# Interface requirements of a minibinder against a tetratricopeptide repeat protein

The target was a tetratricopeptide repeat protein from Chlorobiaceae, possibly a single domain of the full protein. Its binding site combined helical surfaces with loops, including a stretch near the N-terminus, and mixed nonpolar, polar and charged residues.

Target sequence: MLKDALGAYRGSEREVSRLIDSDPDNADAWCSRAGIRSAEGDLDGALRDFSMALKLGLRYRESIVAHGNRGMIRFETADYEGAIEDFSEVVNRHPRQKGLMKAALLQRALAKEKIGDGNGASADRRLAMLLSSDREQKTNKGESIV

Starting 66-residue minibinder: DLIKFGEFIDENTDDDDLPQEFRFLYPALQRAKNKGDDELFQFYLHSVSPEFVEIYKKFLEYEKKQ

Folding the sequences together gives this model.
Amino acid sequence: MLKDALGAYRGSEREVSRLIDSDPDNADAWCSRAGIRSAEGDLDGALRDFSMALKLGLRYRESIVAHGNRGMIRFETADYEGAIEDFSEVVNRHPRQKGLMKAALLQRALAKEKIGDGNGASADRRLAMLLSSDREQKTNKGESIV
Amino acid sequence: DLIKFGEFIDENTDDDDLPQEFRFLYPALQRAKNKGDDELFQFYLHSVSPEFVEIYKKFLEYEKKQ
Repeated sequence: MLKDALGAYRGSEREVSRLIDSDPDNADAWCSRAGIRSAEGDLDGALRDFSMALKLGLRYRESIVAHGNRGMIRFETADYEGAIEDFSEVVNRHPRQKGLMKAALLQRALAKEKIGDGNGASADRRLAMLLSSDREQKTNKGESIV
Repeated sequence: DLIKFGEFIDENTDDDDLPQEFRFLYPALQRAKNKGDDELFQFYLHSVSPEFVEIYKKFLEYEKKQ
């Protein structure tokens, strides 16, 4: 679904705002408006809307995307510790898609460098590299070592 | 453009084939491009997988044809 791929970017901000007005408990609508605002450069509005969507409760996959997007915005607005928190939320959900995990680790490493945590950044980059190698240990191949 | 990207995805890929990291990297790519931050743009573009880069390139070609 295009909505799932882009977090419901099909609607205008006005249309999604009307949906929020009629149903303010619709976490998906807040997440969709956050995505629209993010793409338009309204980063403060996007942060507020992502935060509301996460507070209301998003399904597993949508929560990962919301944390990833909020983390990127926090990084761009120099809230590096907030970005680390959001990328840690992605990592801690252990997404099965290696691309999602790798992206979160590499972005968290960048944020950690900004706050002077070079050791934490290097550890995140190493984990990201392991997700790209044949030696990945999170598959059924780990059973054959026993 | 987000709307044109959505149309491209509907026309050219199954939603199940979309790399899910695209859902938070594409908006960041567009913001980096709009700010002229080429280092950050290239970092995001190549940060995860060749599949992501290929889908983004196909979208750019689709945009040109419009």

All structures and binding outcomes here were predicted, not measured. Each trial made a replacement in the binder and was compared with the reference, the best design up to that point. The starting design served as the first reference.

## 1. Leu2→Ile

The Leu2→Ile variant looked about equal to the reference in predicted binding. In helix 1, the binder's Leu2 had rested against target Ala39, whereas isoleucine found no steady partner. This suggested that the small nonpolar contact contributed little. Leucine was retained.

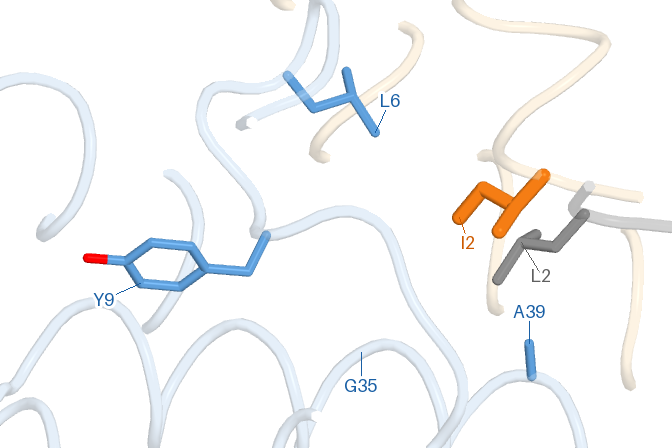
Leu2→Ile is shown with the old side chain in gray, the new one in orange, and target Leu6, Tyr9, Gly35 and Ala39 in blue. The close-ups each come from a single predicted structure, whose polar contacts are dashed; the description keeps to bonds found in a majority of the models.

## 2. Arg23→Tyr

Following Arg23→Tyr, predicted binding was enhanced. Arg23, in helix 2, had lain against target Val65 but close to the like charge of target Arg61. Tyrosine kept the Val65 contact and a backbone hydrogen bond to target Asn69, and also reached target Leu2, Lys3 and Leu6. Elsewhere, binder Asp10 gained a salt bridge to target Lys3, and binder Gln20 a backbone hydrogen bond to target Gln97. Relief of repulsion and broader packing probably both helped. This design became the reference.

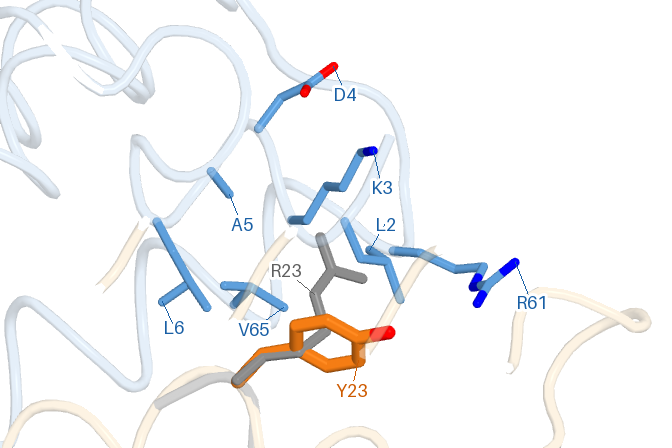
Arg23→Tyr is shown with target residues including Leu2, Lys3, Leu6, Arg61 and Val65.

## 3. Ile3→Lys

Ile3→Lys rendered the binder neither stronger nor weaker in predicted binding. Both side chains only grazed target Ala8, so this helix 1 position seemed peripheral enough to accept a charge. Binder Asp10 traded its packing against target Lys3 for packing and hydrogen bonding with target Tyr9. The reference was unchanged.

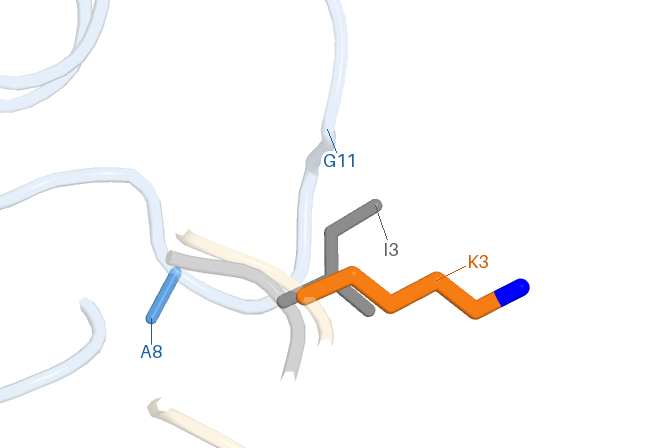
Ile3→Lys is shown with target Ala8 and Gly11.

## 4. Phe24→Tyr

With Phe24→Tyr, the binder was expected to bind less tightly. Phe24, in helix 2, had nestled among target Gly68, Asn69, Met72 and Leu100. In a shifted pose, tyrosine lay against target Gly35 and Asn69, and binder Asp10 lost its salt bridge. The added hydroxyl was probably hard to bury in this largely nonpolar patch, and new contacts elsewhere did not compensate. Phenylalanine was kept.

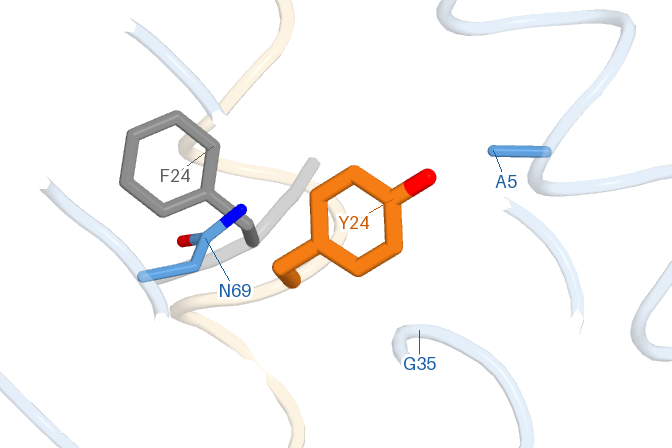
Phe24→Tyr is shown with target Ala5, Gly35 and Asn69, the old binder overlaid on the new pose.

## 5. Tyr23→Ala

Tyr23→Ala made predicted binding far worse, and the binder could no longer be placed reliably. A methyl group presumably could not fill the space the ring had occupied among target Leu2, Lys3, Leu6 and Val65. Because alanine also lacks arginine's charge, removing repulsion appeared insufficient without bulk at this position. Tyrosine stayed.

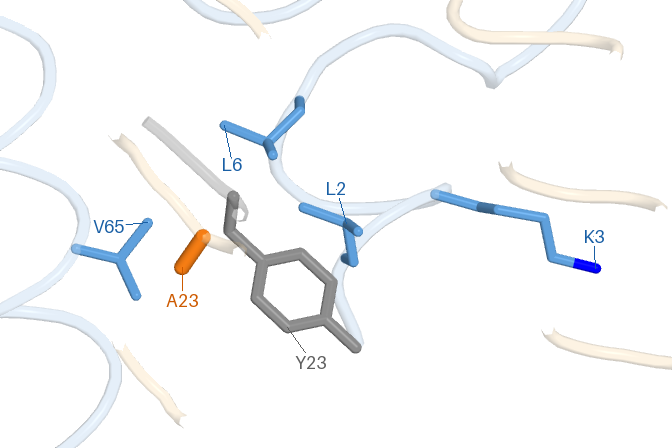
Tyr23→Ala is shown with target Leu2, Lys3, Leu6 and Val65.

## 6. Glu21→Gly

After Glu21→Gly, affinity was predicted to decrease. Glu21, in helix 2, had contacted target Gly99, Leu100 and Ala103 and hydrogen-bonded to the Leu100 backbone. Glycine only brushed these residues, the pose moved, and the salt bridge from binder Asp10 to target Lys3 disappeared. Lost side-chain contacts and a more flexible helix were both plausible causes. The replacement was discarded.

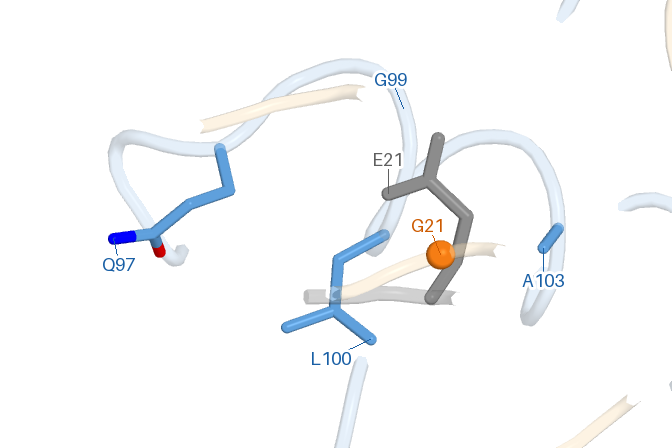
Glu21→Gly is shown with target Gln97, Gly99, Leu100 and Ala103.

## 7. Ser47→Tyr

The Ser47→Tyr variant looked like a large step backward in predicted binding. Ser47, in helix 3, had formed a hydrogen bond with target Gln107, while the variant yielded no dependable complex. Tyrosine also carries a hydroxyl, but at the end of a bulky ring that probably did not fit so close to the target helix. Serine was retained.

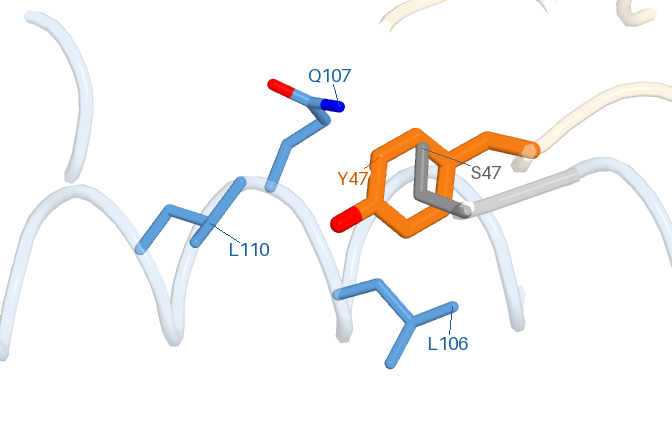
Ser47→Tyr is shown with target Leu106, Gln107 and Leu110.

## 8. Pro27→Gly

Following Pro27→Gly, predicted binding was sharply reduced, and the binder's placement became uncertain. Pro27, in helix 2, had sat against target Leu6. Proline offers a compact nonpolar surface and restrains the backbone, whereas glycine does neither. Either loss could have been responsible, and proline was kept.

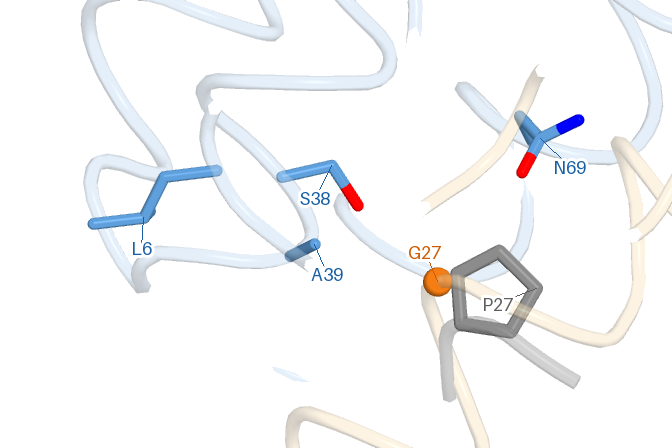
Pro27→Gly is shown with target Leu6, Ser38, Ala39 and Asn69.

## 9. Arg31→Gln

Arg31→Gln rendered the design a much weaker binder in the prediction. Arg31, in helix 2, had formed a salt bridge with target Glu76, and no convincing binding mode emerged with the shorter, neutral glutamine. The result pointed to a need for charge, reach or both. The reference stood.

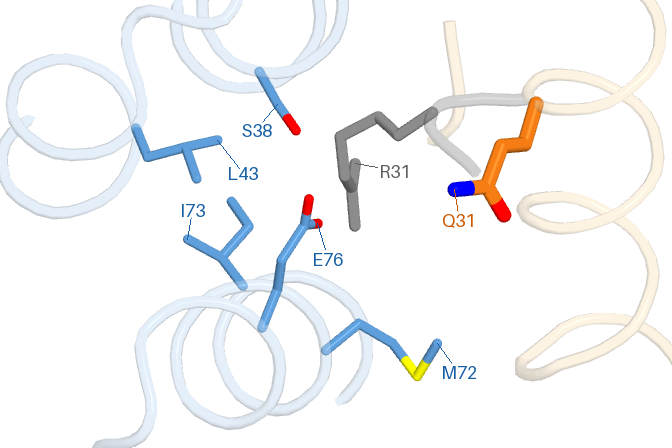
Arg31→Gln is shown with target Ser38, Leu43, Met72, Ile73 and Glu76.

## 10. Leu2→Ser

With Leu2→Ser, the binder was expected to bind about as tightly. Serine exchanged the contact with target Ala39 for a hydrogen bond to the backbone of target Leu6. Binder Gln20 gained contact with target Arg61, while binder Asp10 lost its packing against target Lys3. As with isoleucine, position 2 appeared permissive, and the replacement was not adopted.

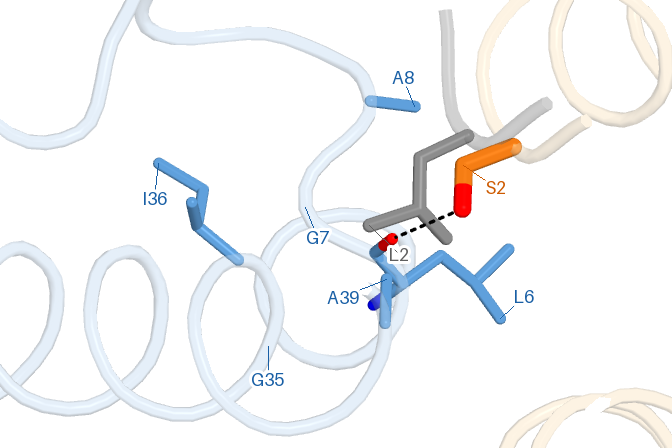
Leu2→Ser is shown with target Leu6, Gly7, Ala8, Gly35, Ile36 and Ala39.

## 11. Ala28→Arg

Ala28→Arg made modelled binding much worse. Ala28, in helix 2, had placed its methyl group against target Met72, and the variant had no well-defined position on the target. A long, charged side chain probably crowded this close nonpolar contact. Alanine remained.

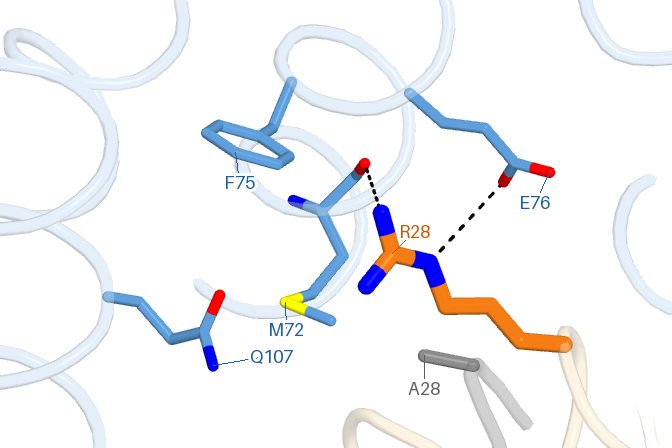
Ala28→Arg is shown with target Met72, Phe75, Glu76 and Gln107.

## 12. Arg31→His

After Arg31→His, affinity was predicted to fall steeply, and no reliable complex was obtained. Histidine is shorter than arginine and mostly uncharged at neutral pH, so it probably could not maintain the salt bridge with target Glu76. This agreed with the glutamine result, and arginine was kept.

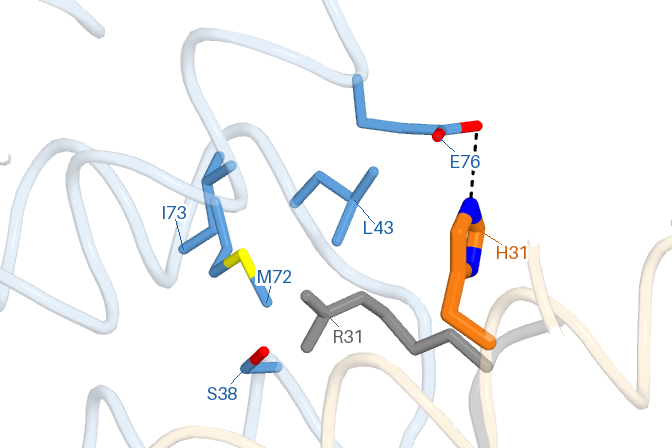
Arg31→His is shown with target Ser38, Leu43, Met72, Ile73 and Glu76.

## 13. Leu25→Ser

The Leu25→Ser variant looked like a major setback for predicted binding. Leu25, in helix 2, had pressed against target Met72 and Gln107, and with serine the bound arrangement was unresolved. The small polar residue probably left the methionine poorly covered, although an effect on the binder's own fold was also possible. Leucine was retained.

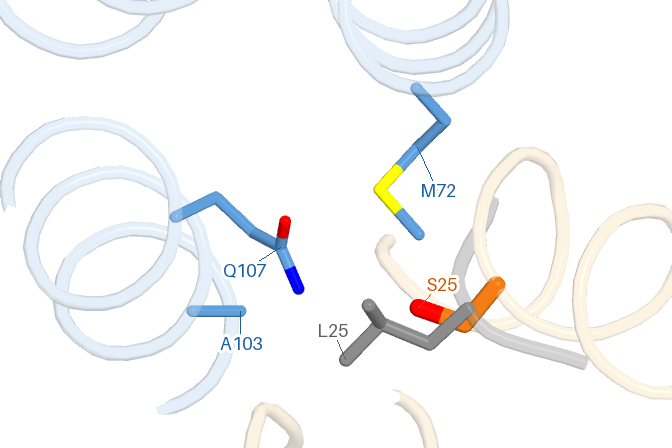
Leu25→Ser is shown with target Met72, Ala103 and Gln107.

## 14. Arg31→Lys

Following Arg31→Lys, predicted binding was greatly reduced. Lysine preserved the positive charge, yet it too gave no trustworthy pose. Together with glutamine and histidine, this implied that pairing with target Glu76 depended on arginine's longer reach or its flat guanidinium group, which can donate several hydrogen bonds. Arginine again stayed.

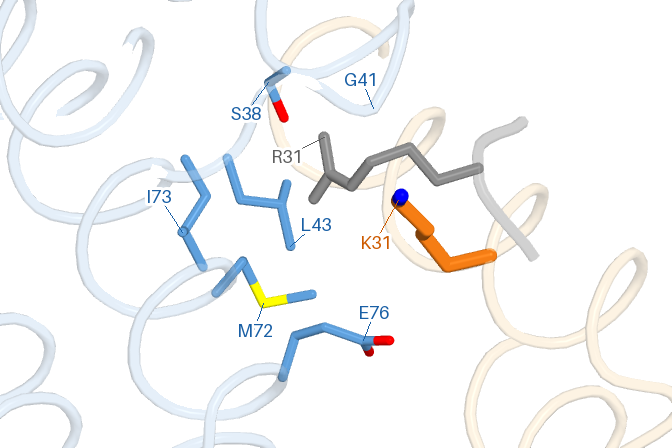
Arg31→Lys is shown with target Ser38, Gly41, Leu43, Met72, Ile73 and Glu76.

## 15. Pro19→Arg

Pro19→Arg rendered the design a far stronger binder in the prediction. Pro19, early in helix 2, had only skimmed target Gln97. In a shifted pose, arginine lay against Asp4 and Ala5 of the target's N-terminal loop, while binder Ile9 met target Ala5 and binder Asp10 met target Asp4.

Closer engagement of this loop probably helped, as might a positive charge near target Asp4, although Arg19 formed no salt bridge. The contacts did not fully explain the size of the gain: binder Asp10 lost its salt bridge to target Lys3 and now sat near a like charge, and binder Gln20 lost its hydrogen bond to target Gln97. This design, which also carried Tyr23, became the reference.

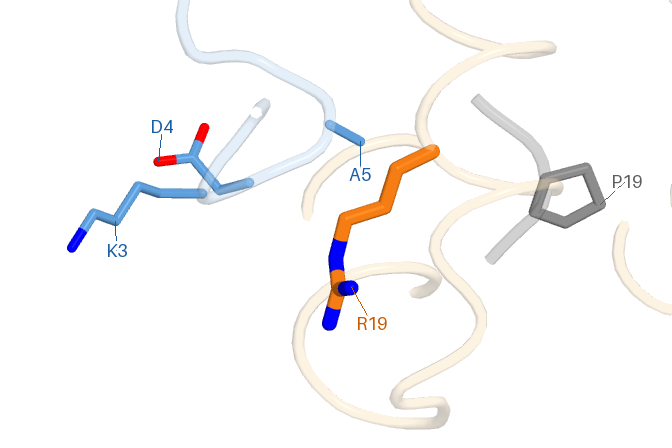
Pro19→Arg is shown with target Lys3, Asp4 and Ala5, the old binder overlaid on the new pose.

## 16. Asp17→Ser

With Asp17→Ser, the binder was expected to bind about as tightly as the new reference. Near the start of helix 2, serine stayed in contact with target Gln97 but lacked the backbone hydrogen bond seen with aspartate. Neither that bond nor the negative charge seemed essential. The reference was unchanged.

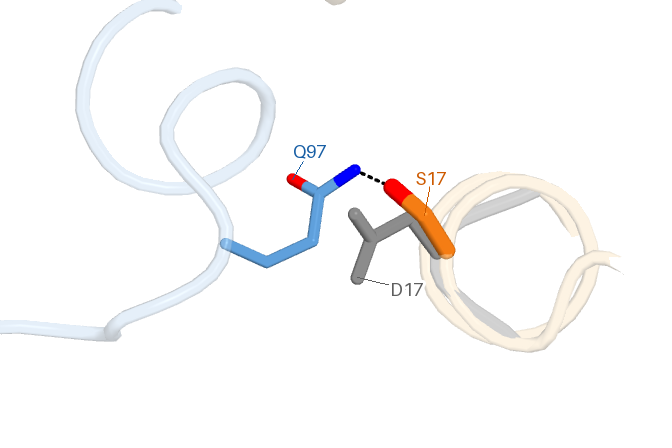
Asp17→Ser is shown with target Gln97.

## 17. Glu21→Thr

Glu21→Thr made no appreciable difference to predicted binding. In the reference pose, Glu21 had touched and hydrogen-bonded to target Gln97. Threonine instead leaned on target Leu100, and binder Ala28 regained contact with target Met72. Unlike glycine, threonine may have retained enough side chain to support the interface, although the two were tested on different references. Glutamate was kept.

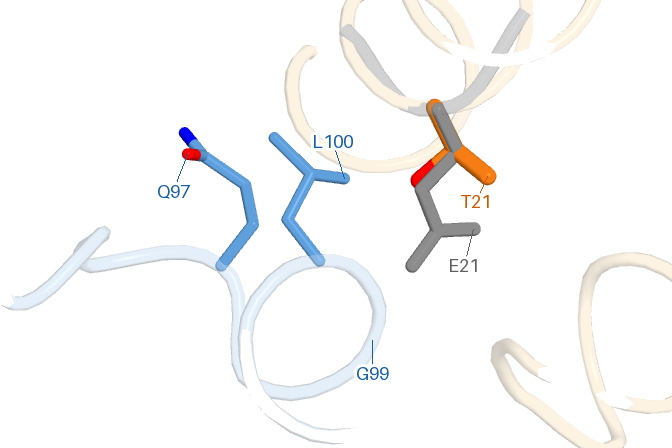
Glu21→Thr is shown with target Gln97, Gly99 and Leu100.

## 18. Gln30→Trp

After Gln30→Trp, affinity was predicted to stay about level. Both side chains at this helix 2 position lay against target Ala39. With tryptophan, binder Tyr26 and Asn34 lost their contacts with that alanine, while binder Gln20 reached target Leu2. The larger ring appeared to redistribute contacts without net benefit and was not carried forward.

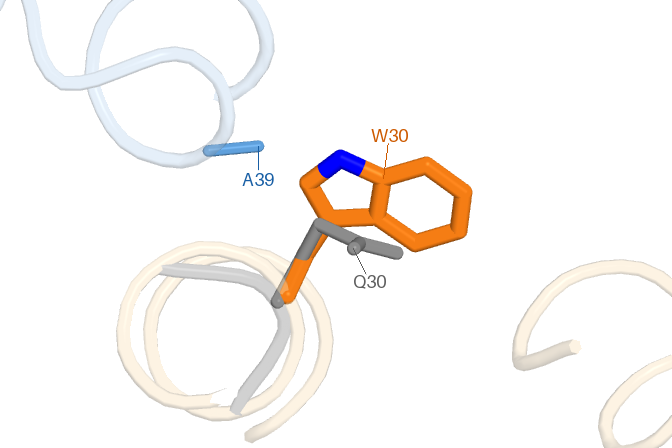
Gln30→Trp is shown with target Ala39.

## Final design

The best design overall was the Pro19→Arg/Arg23→Tyr variant from trial 15. It was predicted to bind far better than the starting design, and its interface was modelled with confidence.

Final sequence: DLIKFGEFIDENTDDDDLRQEFYFLYPALQRAKNKGDDELFQFYLHSVSPEFVEIYKKFLEYEKKQ

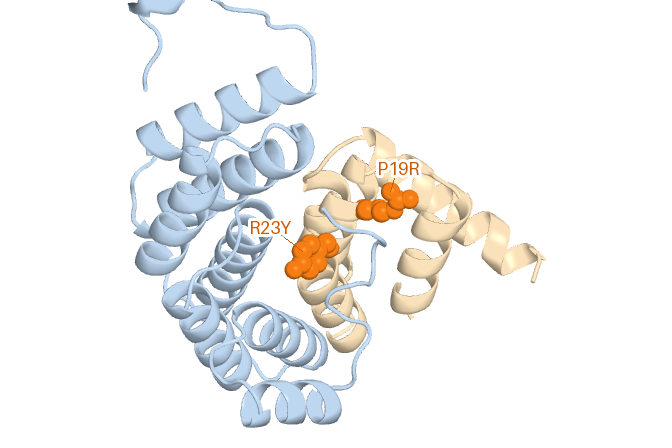
The final complex is shown with the target in pale blue, the binder in pale orange, and the side chains from Pro19→Arg/Arg23→Tyr as orange spheres.

## What this target wants from a binder

The predictions favored an interface carried mainly by binder helix 2. Toward the target's N-terminal loop, they favored arginine at position 19, beside target Asp4 and Ala5, and a large uncharged side chain at position 23, where tyrosine finally contacted target Leu2, Tyr9 and Val65.

In the middle of the interface, they favored nonpolar residues of suitable size: binder Phe24 against target Ile64, Val65, Gly68, Met72 and Leu100, supported by binder Leu25, Pro27 and a small Ala28. Position 31 called for arginine, which in the final complex paired with target Glu76, hydrogen-bonded to target Ser38 and rested on target Leu43. In helix 3, a small serine at position 47 suited the close approach to target Ala103. Binder Phe43 and Tyr44 also made contact but were not tested.

Binder positions 2, 3, 17 and 30 tolerated the replacements tried without predicted gain, and position 21 accepted threonine. The predictions disfavored glycine at 21 or 27, small residues at 23 or 25, bulky ones at 28 or 47, a hydroxyl on the Phe24 ring, and every substitute tried for Arg31, even lysine.